Side-chain changes in a minibinder against Fas apoptotic inhibitory molecule b

A phenylalanine on a strand of Fas apoptotic inhibitory molecule b is the most distinctive residue of the site studied here. It is the only aromatic side chain on a stretch of strands and loops that also carries a methionine, an isoleucine, several threonines and glycines, and scattered charges. The binder is a 68-residue miniprotein that meets this surface with two helices. Every structure and every effect on binding described here comes from computation, and none has been measured.

Target sequence: MSGDIVGAWDVSLSDGLYRIEFEHGSTTGKRVIYINGKEVLRRDWMFKLVGKETFPVGCTDAKATITIEAITGFSYEYTLEINGKSLQTFLDNRSKISKTWVMKLDGADYRIVLEKDTMDVWCNGQKLETMGEFTENGSETHFALGDHECYIKATTSGRKRNGIVHSLLVDGIRIEEAIE

Starting binder sequence: NEEKQAKLELFLEIFELFYRKFTRKLQAALKRNGGSKRAQNKYEKKAAKIDKRMRAQFAKIMAKLAAQ

The two are predicted to dock like this:
Amino acid sequence: MSGDIVGAWDVSLSDGLYRIEFEHGSTTGKRVIYINGKEVLRRDWMFKLVGKETFPVGCTDAKATITIEAITGFSYEYTLEINGKSLQTFLDNRSKISKTWVMKLDGADYRIVLEKDTMDVWCNGQKLETMGEFTENGSETHFALGDHECYIKATTSGRKRNGIVHSLLVDGIRIEEAIE
Amino acid sequence: NEEKQAKLELFLEIFELFYRKFTRKLQAALKRNGGSKRAQNKYEKKAAKIDKRMRAQFAKIMAKLAAQ
């Protein structure tokens, strides 16, 4: 299975992390797509050896497209787009409008994502119910993780160039941003 | 001055984001219960309370910024 993979990509979304793996038969036109190891598409034979496959990723509105292009002979190039953008462009755009924290609480792993343009907060693939309030220096978005009291503090710096700075606090302790 | 103006603009941005989120939540609740007049009245009353609270909080912050 893994020996037949010709393309692999890692996609970060608000609801989770997704590894997309692609199999392609250079003479049969076989196409198999795996998301996090689960087969989501199979074509055992295709007359056309090149072309595109479009499929959903995750539980948001993200759509992936794998493009198969011929180089020479039966040699191919494989690229991934998300919502019509190259993967790199999509991920770069996401890094500007979202912020992610990863932490361990009571032995369990948590991935918290703030979508800056909606103020929605995700925890391990589920959108959380939150309560927002204004403060003298910005705002706080409050939520609970079990018995843990959490909030994301939005701070206005007085400099427009710096924008709004977001920090996650869990039981009063600041959590460092994760890079994805 | 420039610092005060920058803080004001960022607070307005935050207010707009919270208000849009509040509006989306209200619209979703009405859609789920849109066929029931009783449910619509309940959500509209809740919405009016939240709207008043958000505007009062924002006004307090604006007054504090003007005093700085």
């Amino acid at each position: 299975m893994s020996g037949d993979i010709v393309g692999a990509w890692d996609v970060s979304l608000s609801d989770g992390l997704y590894r997309i793996e692609f199999e392609h038969g250079s003479t049969t036109g076989k196409r198999v797509i795996y998301i996090n190891g689960k087969e989501v598409l199979r074509r055992d034979w295709m007359f056309k050896l090149v072309g595109k496959e479009t499929f959903p990723v995750g539980c948001t509105d993200a759509k992936a497209t794998i493009t198969i292009e011929a180089i020479t002979g039966f040699s191919y190039e494989y690229t991934l787009e998300i919502n019509g953008k190259s993967l790199q462009t999509f991920l770069d755009n996401r890094s500007k409008i979202s912020k992610t924290w990863v932490m361990k609480l009571d032995g369990a792993d948590y991935r918290i994502v703030l979508e800056k343009d909606t103020m929605d907060v995700w925890c391990n693939g589920q959108k959380l119910e939150t309560m927002g309030e204004f403060t003298e220096n910005g705002s706080e978005t409050h939520f609970a993780l079990g018995d843990h009291e959490c909030y994301i503090k939005a701070t206005t710096s007085g400099r427009k160039r710096n924008g709004i700075v977001h920090s996650l606090l869990v039981d009063g302790i600041r959590i460092e941003e994760a890079i994805e | 001055n420039e610092e005060k103006q920058a803080k004001l603009e960022l607070f307005l941005e935050i207010f707009e984001l919270f208000y849009r989120k509040f509006t989306r939540k209200l619209q979703a609740a009405l859609k789920r219960n849109g066929g029931s007049k009783r449910a619509q009245n309940k959500y509209e009353k809740k919405a009016a309370k939240i709207d008043k609270r958000m505007r009062a909080q924002f006004a307090k912050i604006m007054a504090k910024l003007a005093a700085q």

In the starting model, helix 1 of the binder runs across the site from the target's Lys160, past Ile164 and Phe134, to Met119 and Asp120. Helix 2 touches the target from Phe134 to Glu136. Each round makes a change in the current lead, which is initially the starting design, and compares the result with that lead.

Round 1. E9D, in helix 1, leaves the modelled interaction about as strong as before. The binder's Glu9 forms a salt bridge with the target's Lys160. Aspartate keeps the negative charge but is one carbon shorter, and it makes no steady contact with the target. Since the bridge disappears at no clear cost, it probably contributes little, as is common for charge pairs exposed to water. The starting design remains the current lead.

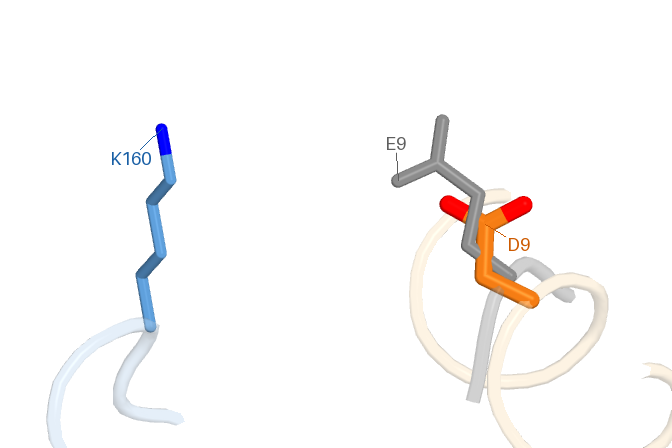
E9D beside the target's Lys160, with the old side chain in gray, the new one in orange and target residues in blue. The close-ups each come from a single predicted structure, whose polar contacts are dashed; a bond that most other predictions lack is treated as absent in the text.

Round 2. With R24I, further along helix 1, the modelled interaction gets much weaker. The binder's Arg24 donates a hydrogen bond to the backbone of the target's Thr118 and forms a salt bridge with Asp120. Isoleucine is short, branched and uncharged, so it can supply neither. The variant cannot be placed on the target with confidence, which leaves its contacts unknown, but the result suggests that the arginine helps anchor this end of the helix. Arg24 stays.

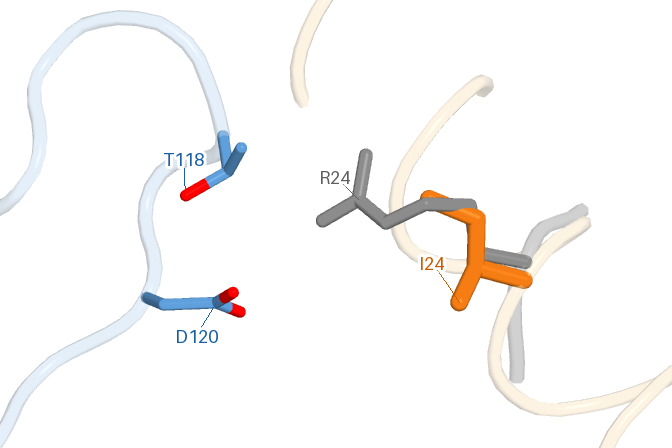
R24I with the target's Thr118 and Asp120.

Round 3. F15H, also in helix 1, weakens the modelled interaction. The binder's Phe15 rests against the target's Phe134, and histidine still does so. Elsewhere, the binder's Glu3 and Ala6 lose touch with the target's Gly158, while Leu10 and Phe18 make small adjustments. A likely explanation is that the smaller, more polar histidine ring is a poorer partner for a hydrophobic phenyl ring, even though the contact survives. The change is dropped.

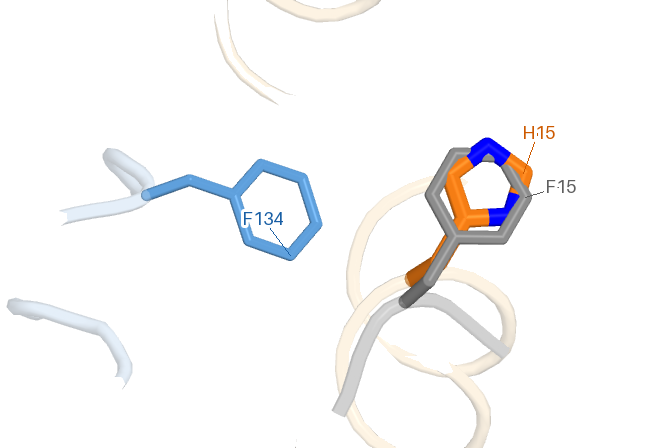
F15H next to the target's Phe134.

Round 4. The change L10M, in helix 1, makes the modelled interaction stronger. The binder's Leu10 lies against the target's Thr156, Gly163 and Ile164. Methionine keeps Thr156 and Ile164, gives up Gly163, and reaches Gly138 and Thr155. Among other shifts, the binder's Ile14 moves from Gly138 to Ser139 on the target, and Phe58 in helix 2 comes to rest on the target's Phe134. Methionine is longer and more flexible than leucine while still nonpolar, which may let it follow this surface more closely. The L10M design becomes the current lead.

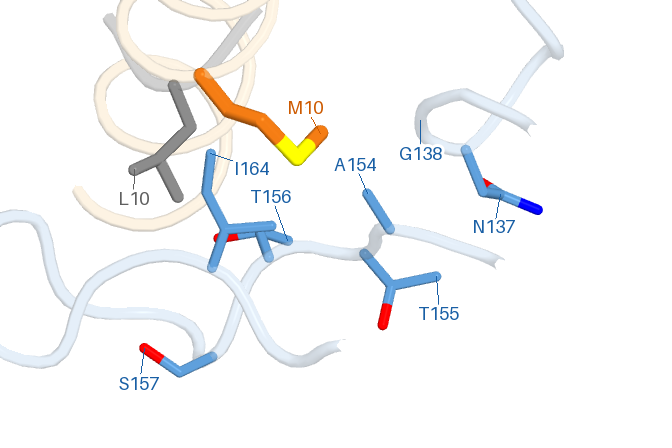
L10M among target residues including Gly138, Thr155, Thr156 and Ile164.

Round 5. L17R, in the middle of helix 1, gives a weaker modelled interaction. The binder's Leu17 sits against the target's Asp117 and Met119. Arginine retains these neighbours, also touches Lys116 and donates a hydrogen bond to its backbone, but forms no salt bridge with Asp117. The added contacts do not account for the decline. One possibility is that placing a charge beside the target's methionine and lysine costs more than the hydrogen bond returns. Leu17 is kept.

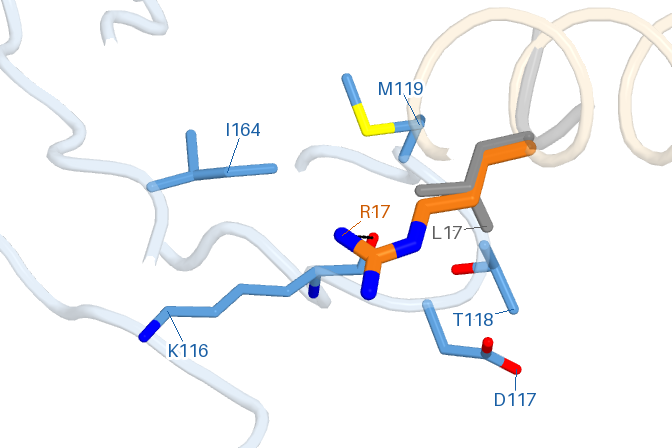
L17R with the target's Lys116, Asp117 and Met119.

Round 6. After F18I, at the next position in helix 1, the modelled interaction is much weaker. In the current lead, the ring of the binder's Phe18 spreads over the target's Met119, Gly132, Glu133, Phe134 and Ser139. Isoleucine reaches only Phe134. The binder's Glu9 also loses the target's Lys160, and new contacts elsewhere do not compensate. Both side chains are hydrophobic, so the loss is probably one of shape: a broad, flat ring can lie over a glycine and bridge neighbouring strands, whereas a short, branched group cannot. The lead is unchanged.

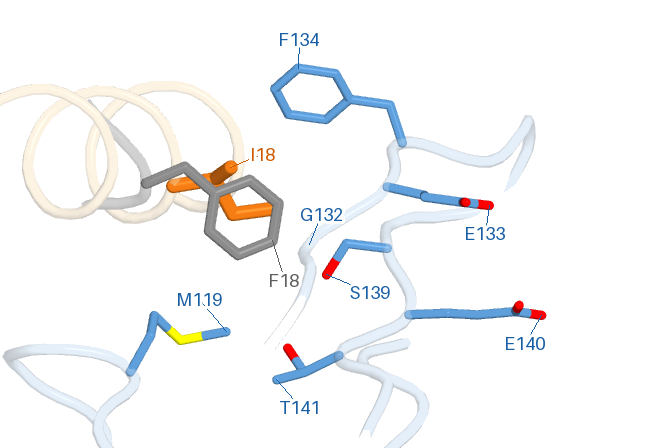
F18I with the target's Met119, Gly132, Glu133, Phe134 and Ser139.

Round 7. M10D weakens the modelled interaction. Aspartate at binder position 10 still touches the target's Thr156 and Ile164, and it forms hydrogen bonds to the backbone of Ser157 and Gly158. It loses the contacts that methionine makes with Gly138 and Thr155. A carboxylate must shed tightly held water to sit beside an isoleucine, and the new hydrogen bonds apparently do not repay both that cost and the lost packing. Met10 remains in the current lead.

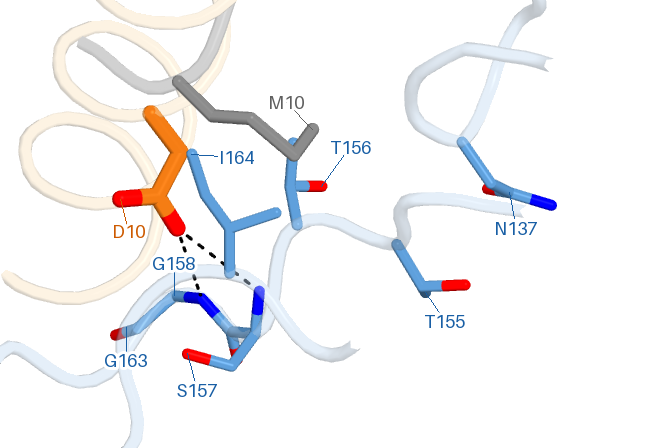
M10D near the target's Thr155, Thr156, Ser157, Gly158 and Ile164.

Round 8. With M10F, the modelled interaction gets weaker. Phenylalanine touches every target residue that the binder's Met10 does and adds Ala154. Elsewhere, the binder's Ile14 loses the target's Ser139, and Glu9 no longer packs against Lys160, although their salt bridge persists. The rigid ring may be too bulky to settle here without disturbing its neighbours. Of the residues tried at this position, the flexible, nonpolar methionine fares best, and it is retained.

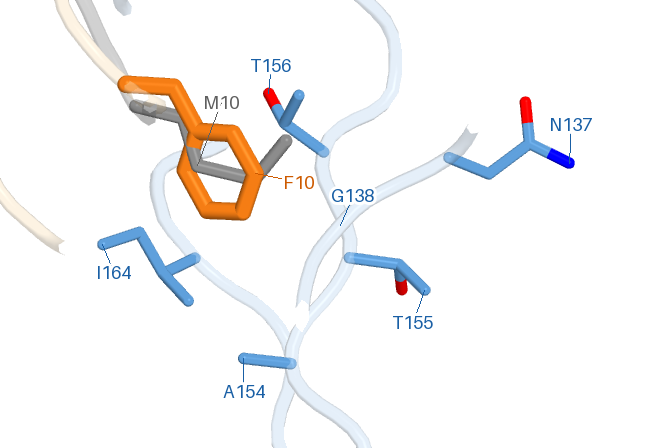
M10F with the target's Gly138, Ala154, Thr155, Thr156 and Ile164.

Round 9. F18Y strengthens the modelled interaction. Tyrosine at binder position 18 keeps the ring contacts with the target's Met119, Gly132, Phe134 and Ser139, giving up only Glu133. It also forms hydrogen bonds with Ser139 and Thr141, whose hydroxyl groups are natural partners for its own. The gain probably comes from adding these bonds while preserving the flat ring that isoleucine lacks in round 6. The current lead now carries L10M+F18Y.

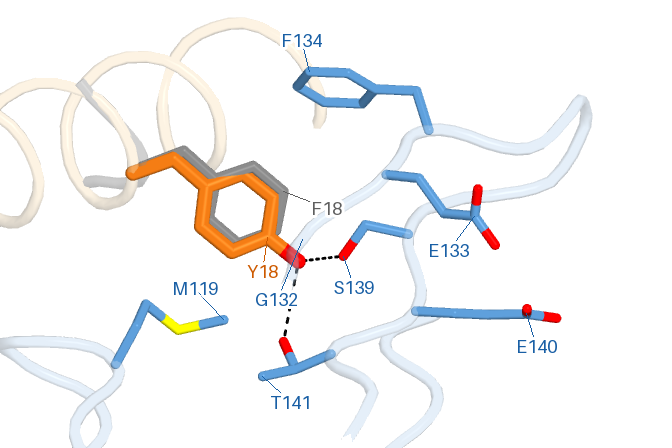
F18Y among target residues including Met119, Gly132, Phe134, Ser139 and Thr141.

Round 10. K64R, near the end of helix 2, has no clear effect on the modelled interaction. The binder's Lys64 forms a salt bridge with Glu136 in a target loop, and arginine forms the same bridge. Either long, positive side chain seems adequate, although this swap does not test how much the bridge itself is worth. The lead keeps Lys64.

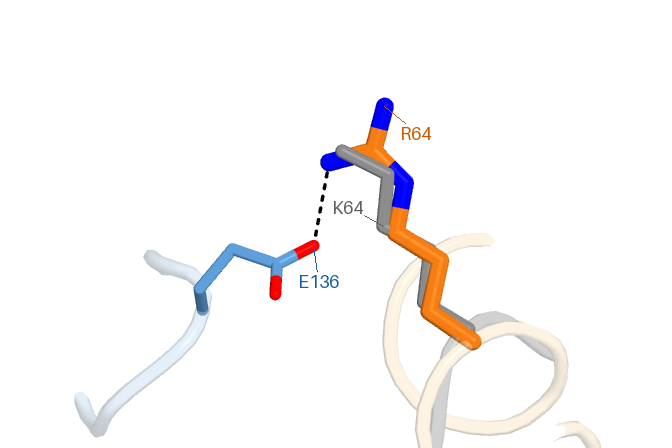
K64R opposite the target's Glu136.

Round 11. Under E9Y, the modelled interaction holds roughly steady. The binder's Glu9 both packs against the target's Lys160 and pairs with its charge. Tyrosine keeps the packing without the salt bridge, and the binder's Ala6 gains a contact with the target's Arg159. Together with round 1, this suggests a tolerant position, where a short acid, a long acid and an aromatic ring serve about equally well. The change is not carried forward.

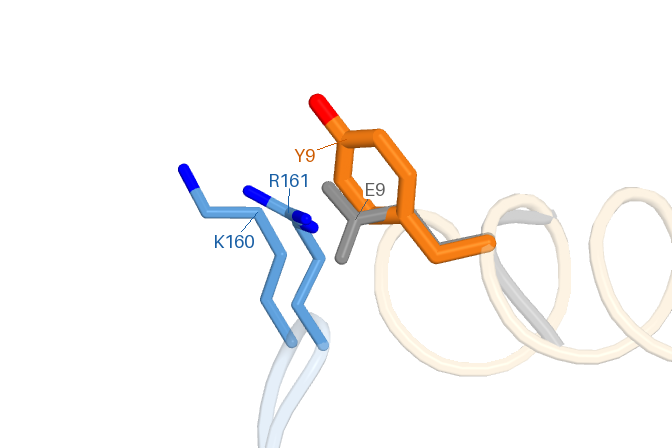
E9Y beside the target's Lys160 and Arg161.

Round 12. M54A, in helix 2, makes the modelled interaction much weaker. The binder's Met54 has no steady contact with the target, and alanine only grazes Phe134, so direct contacts do not explain the result. Some distance away, the binder's Met10 loses the target's Gly138 and Thr155 and picks up Gly163. Met54 may support the packing between the binder's own helices, in which case trimming it could alter how helix 1 is presented. Met54 stays.

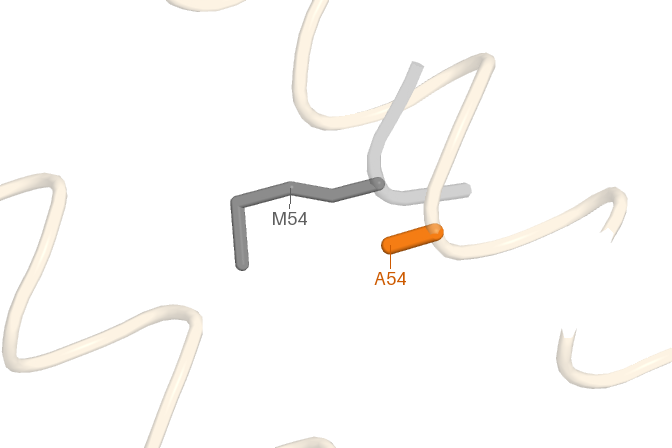
M54A in the binder, with no target residue near enough to be drawn.

Round 13. The modelled interaction is essentially unchanged by R20K, in helix 1. Neither arginine nor lysine at binder position 20 makes a steady contact with the target, although its Asp117 is nearby. The swap preserves a long, positive side chain that presumably faces mostly water, so there is little to gain or lose. The current lead retains Arg20.

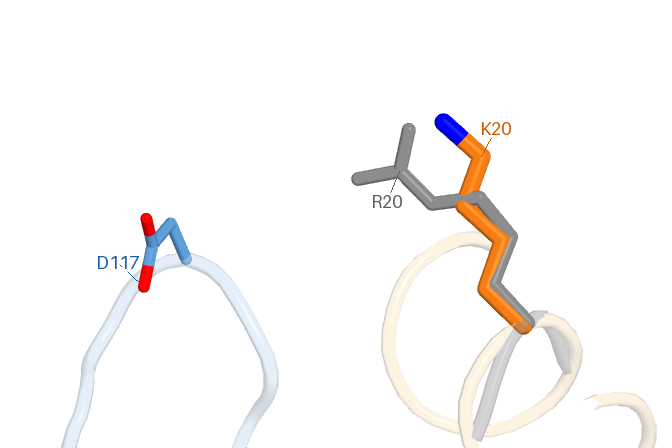
R20K near the target's Asp117.

Round 14. M10D, now made in the lead that carries Tyr18, leaves the modelled interaction much weaker. As in round 7, aspartate keeps the target's Thr156 and Ile164 but loses Gly138 and Thr155. This time it bonds to the backbone of Ser157 alone. The binder's Lys7 also loses a hydrogen bond to the target's Asn137, and Ile14 slips from Ser139 to Gly138. The decline in both backgrounds supports the view that this position suits a nonpolar side chain, and Met10 is kept.

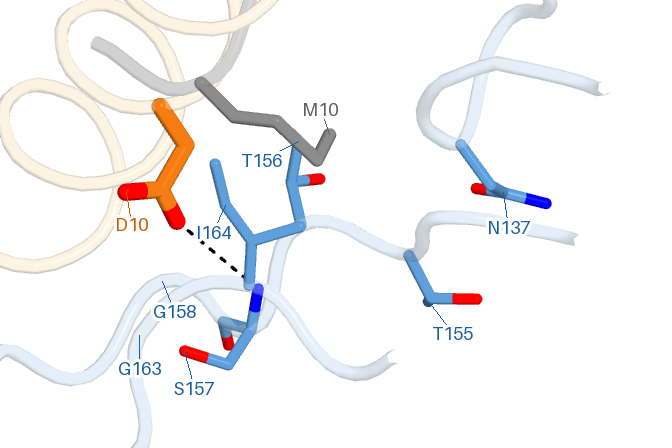
M10D in the Tyr18 background, with the target's Thr155, Thr156, Ser157 and Ile164.

Round 15. With I14S, in helix 1, the modelled interaction weakens sharply. The binder's Ile14 packs against the target's Phe134, Ser139 and Ile164. Serine replaces all of this with a hydrogen bond to Ser139. Hydrogen bonds from the binder's Lys7 to the target's Asn137 and from Arg24 to the Thr118 backbone are also lost. The small, polar side chain probably leaves a gap between the target's phenylalanine and isoleucine, loosening the helix in both directions. The change is discarded.

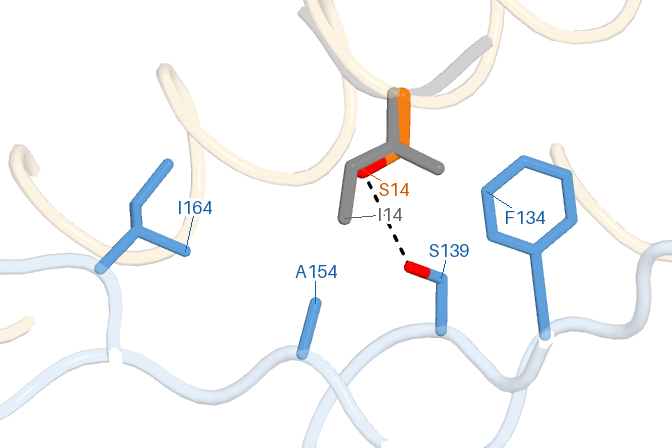
I14S with the target's Phe134, Ser139, Ala154 and Ile164.

Round 16. K21D, in helix 1, results in a much weaker modelled interaction. The binder's Lys21 packs against the target's Met119 and Asp120, forms a salt bridge with Asp120, and donates hydrogen bonds to Thr130 and the Met119 backbone. Aspartate loses all of these and puts a negative charge close to Asp120. Salt bridges from the binder's Lys25 to the target's Glu129 and from Lys64 to Glu136 also disappear. Lost bonds and charge repulsion probably both contribute, and this change cannot separate them. Lys21 stays.

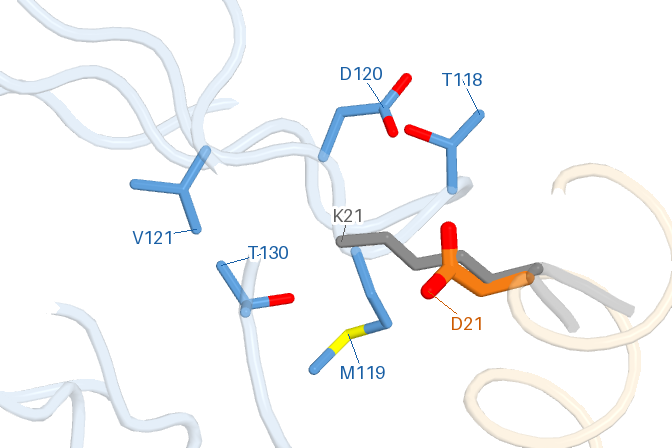
K21D with the target's Met119, Asp120 and Thr130.

The best design overall is the lead from round 9, L10M+F18Y. Its modelled interaction is much stronger than that of the starting design, and its interface is predicted with confidence.

Final binder sequence: NEEKQAKLEMFLEIFELYYRKFTRKLQAALKRNGGSKRAQNKYEKKAAKIDKRMRAQFAKIMAKLAAQ

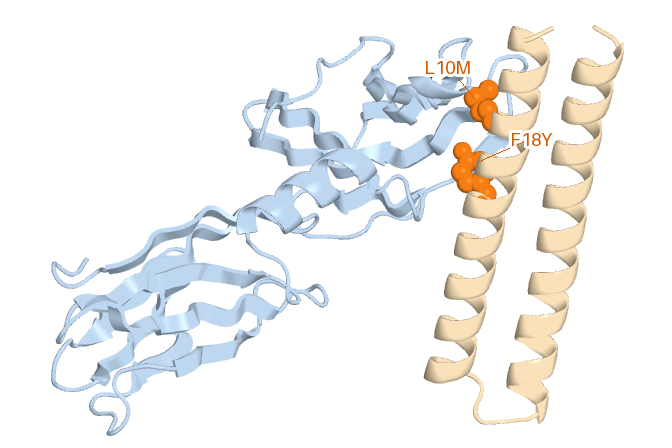
The final complex, with the target in pale blue, the binder in pale orange and the changed side chains, Met10 and Tyr18, as orange spheres.

The predictions favor a binder that covers the target's Phe134, Ile164 and Met119 with well-fitted hydrophobic side chains from helix 1. Binder position 10 does best with a flexible methionine, position 14 with the bulk of isoleucine, position 15 with a phenyl ring and position 17 with leucine. Position 18 calls for a flat aromatic ring, preferably tyrosine, which can also bond to the target's Ser139 and Thr141. Beside this patch, long, positive side chains are favored at binder positions 21 and 24, where they reach the target's Asp120 and the neighbouring backbone. Met54 is worth keeping despite its lack of steady target contact, while binder positions 9, 20 and 64 tolerate the substitutions tried.

The models argue against removing or reversing the positive charges that face the target's Asp120, shrinking the binder's side chains at positions 14, 18 or 54, and placing a bulky ring at position 10. They also disfavor polar or charged replacements at positions 10, 14, 15 and 17. On this surface, a new hydrogen bond is predicted to help when it adds to good packing, as with Tyr18, and to fall short when it comes at the expense of a well-placed hydrophobic side chain.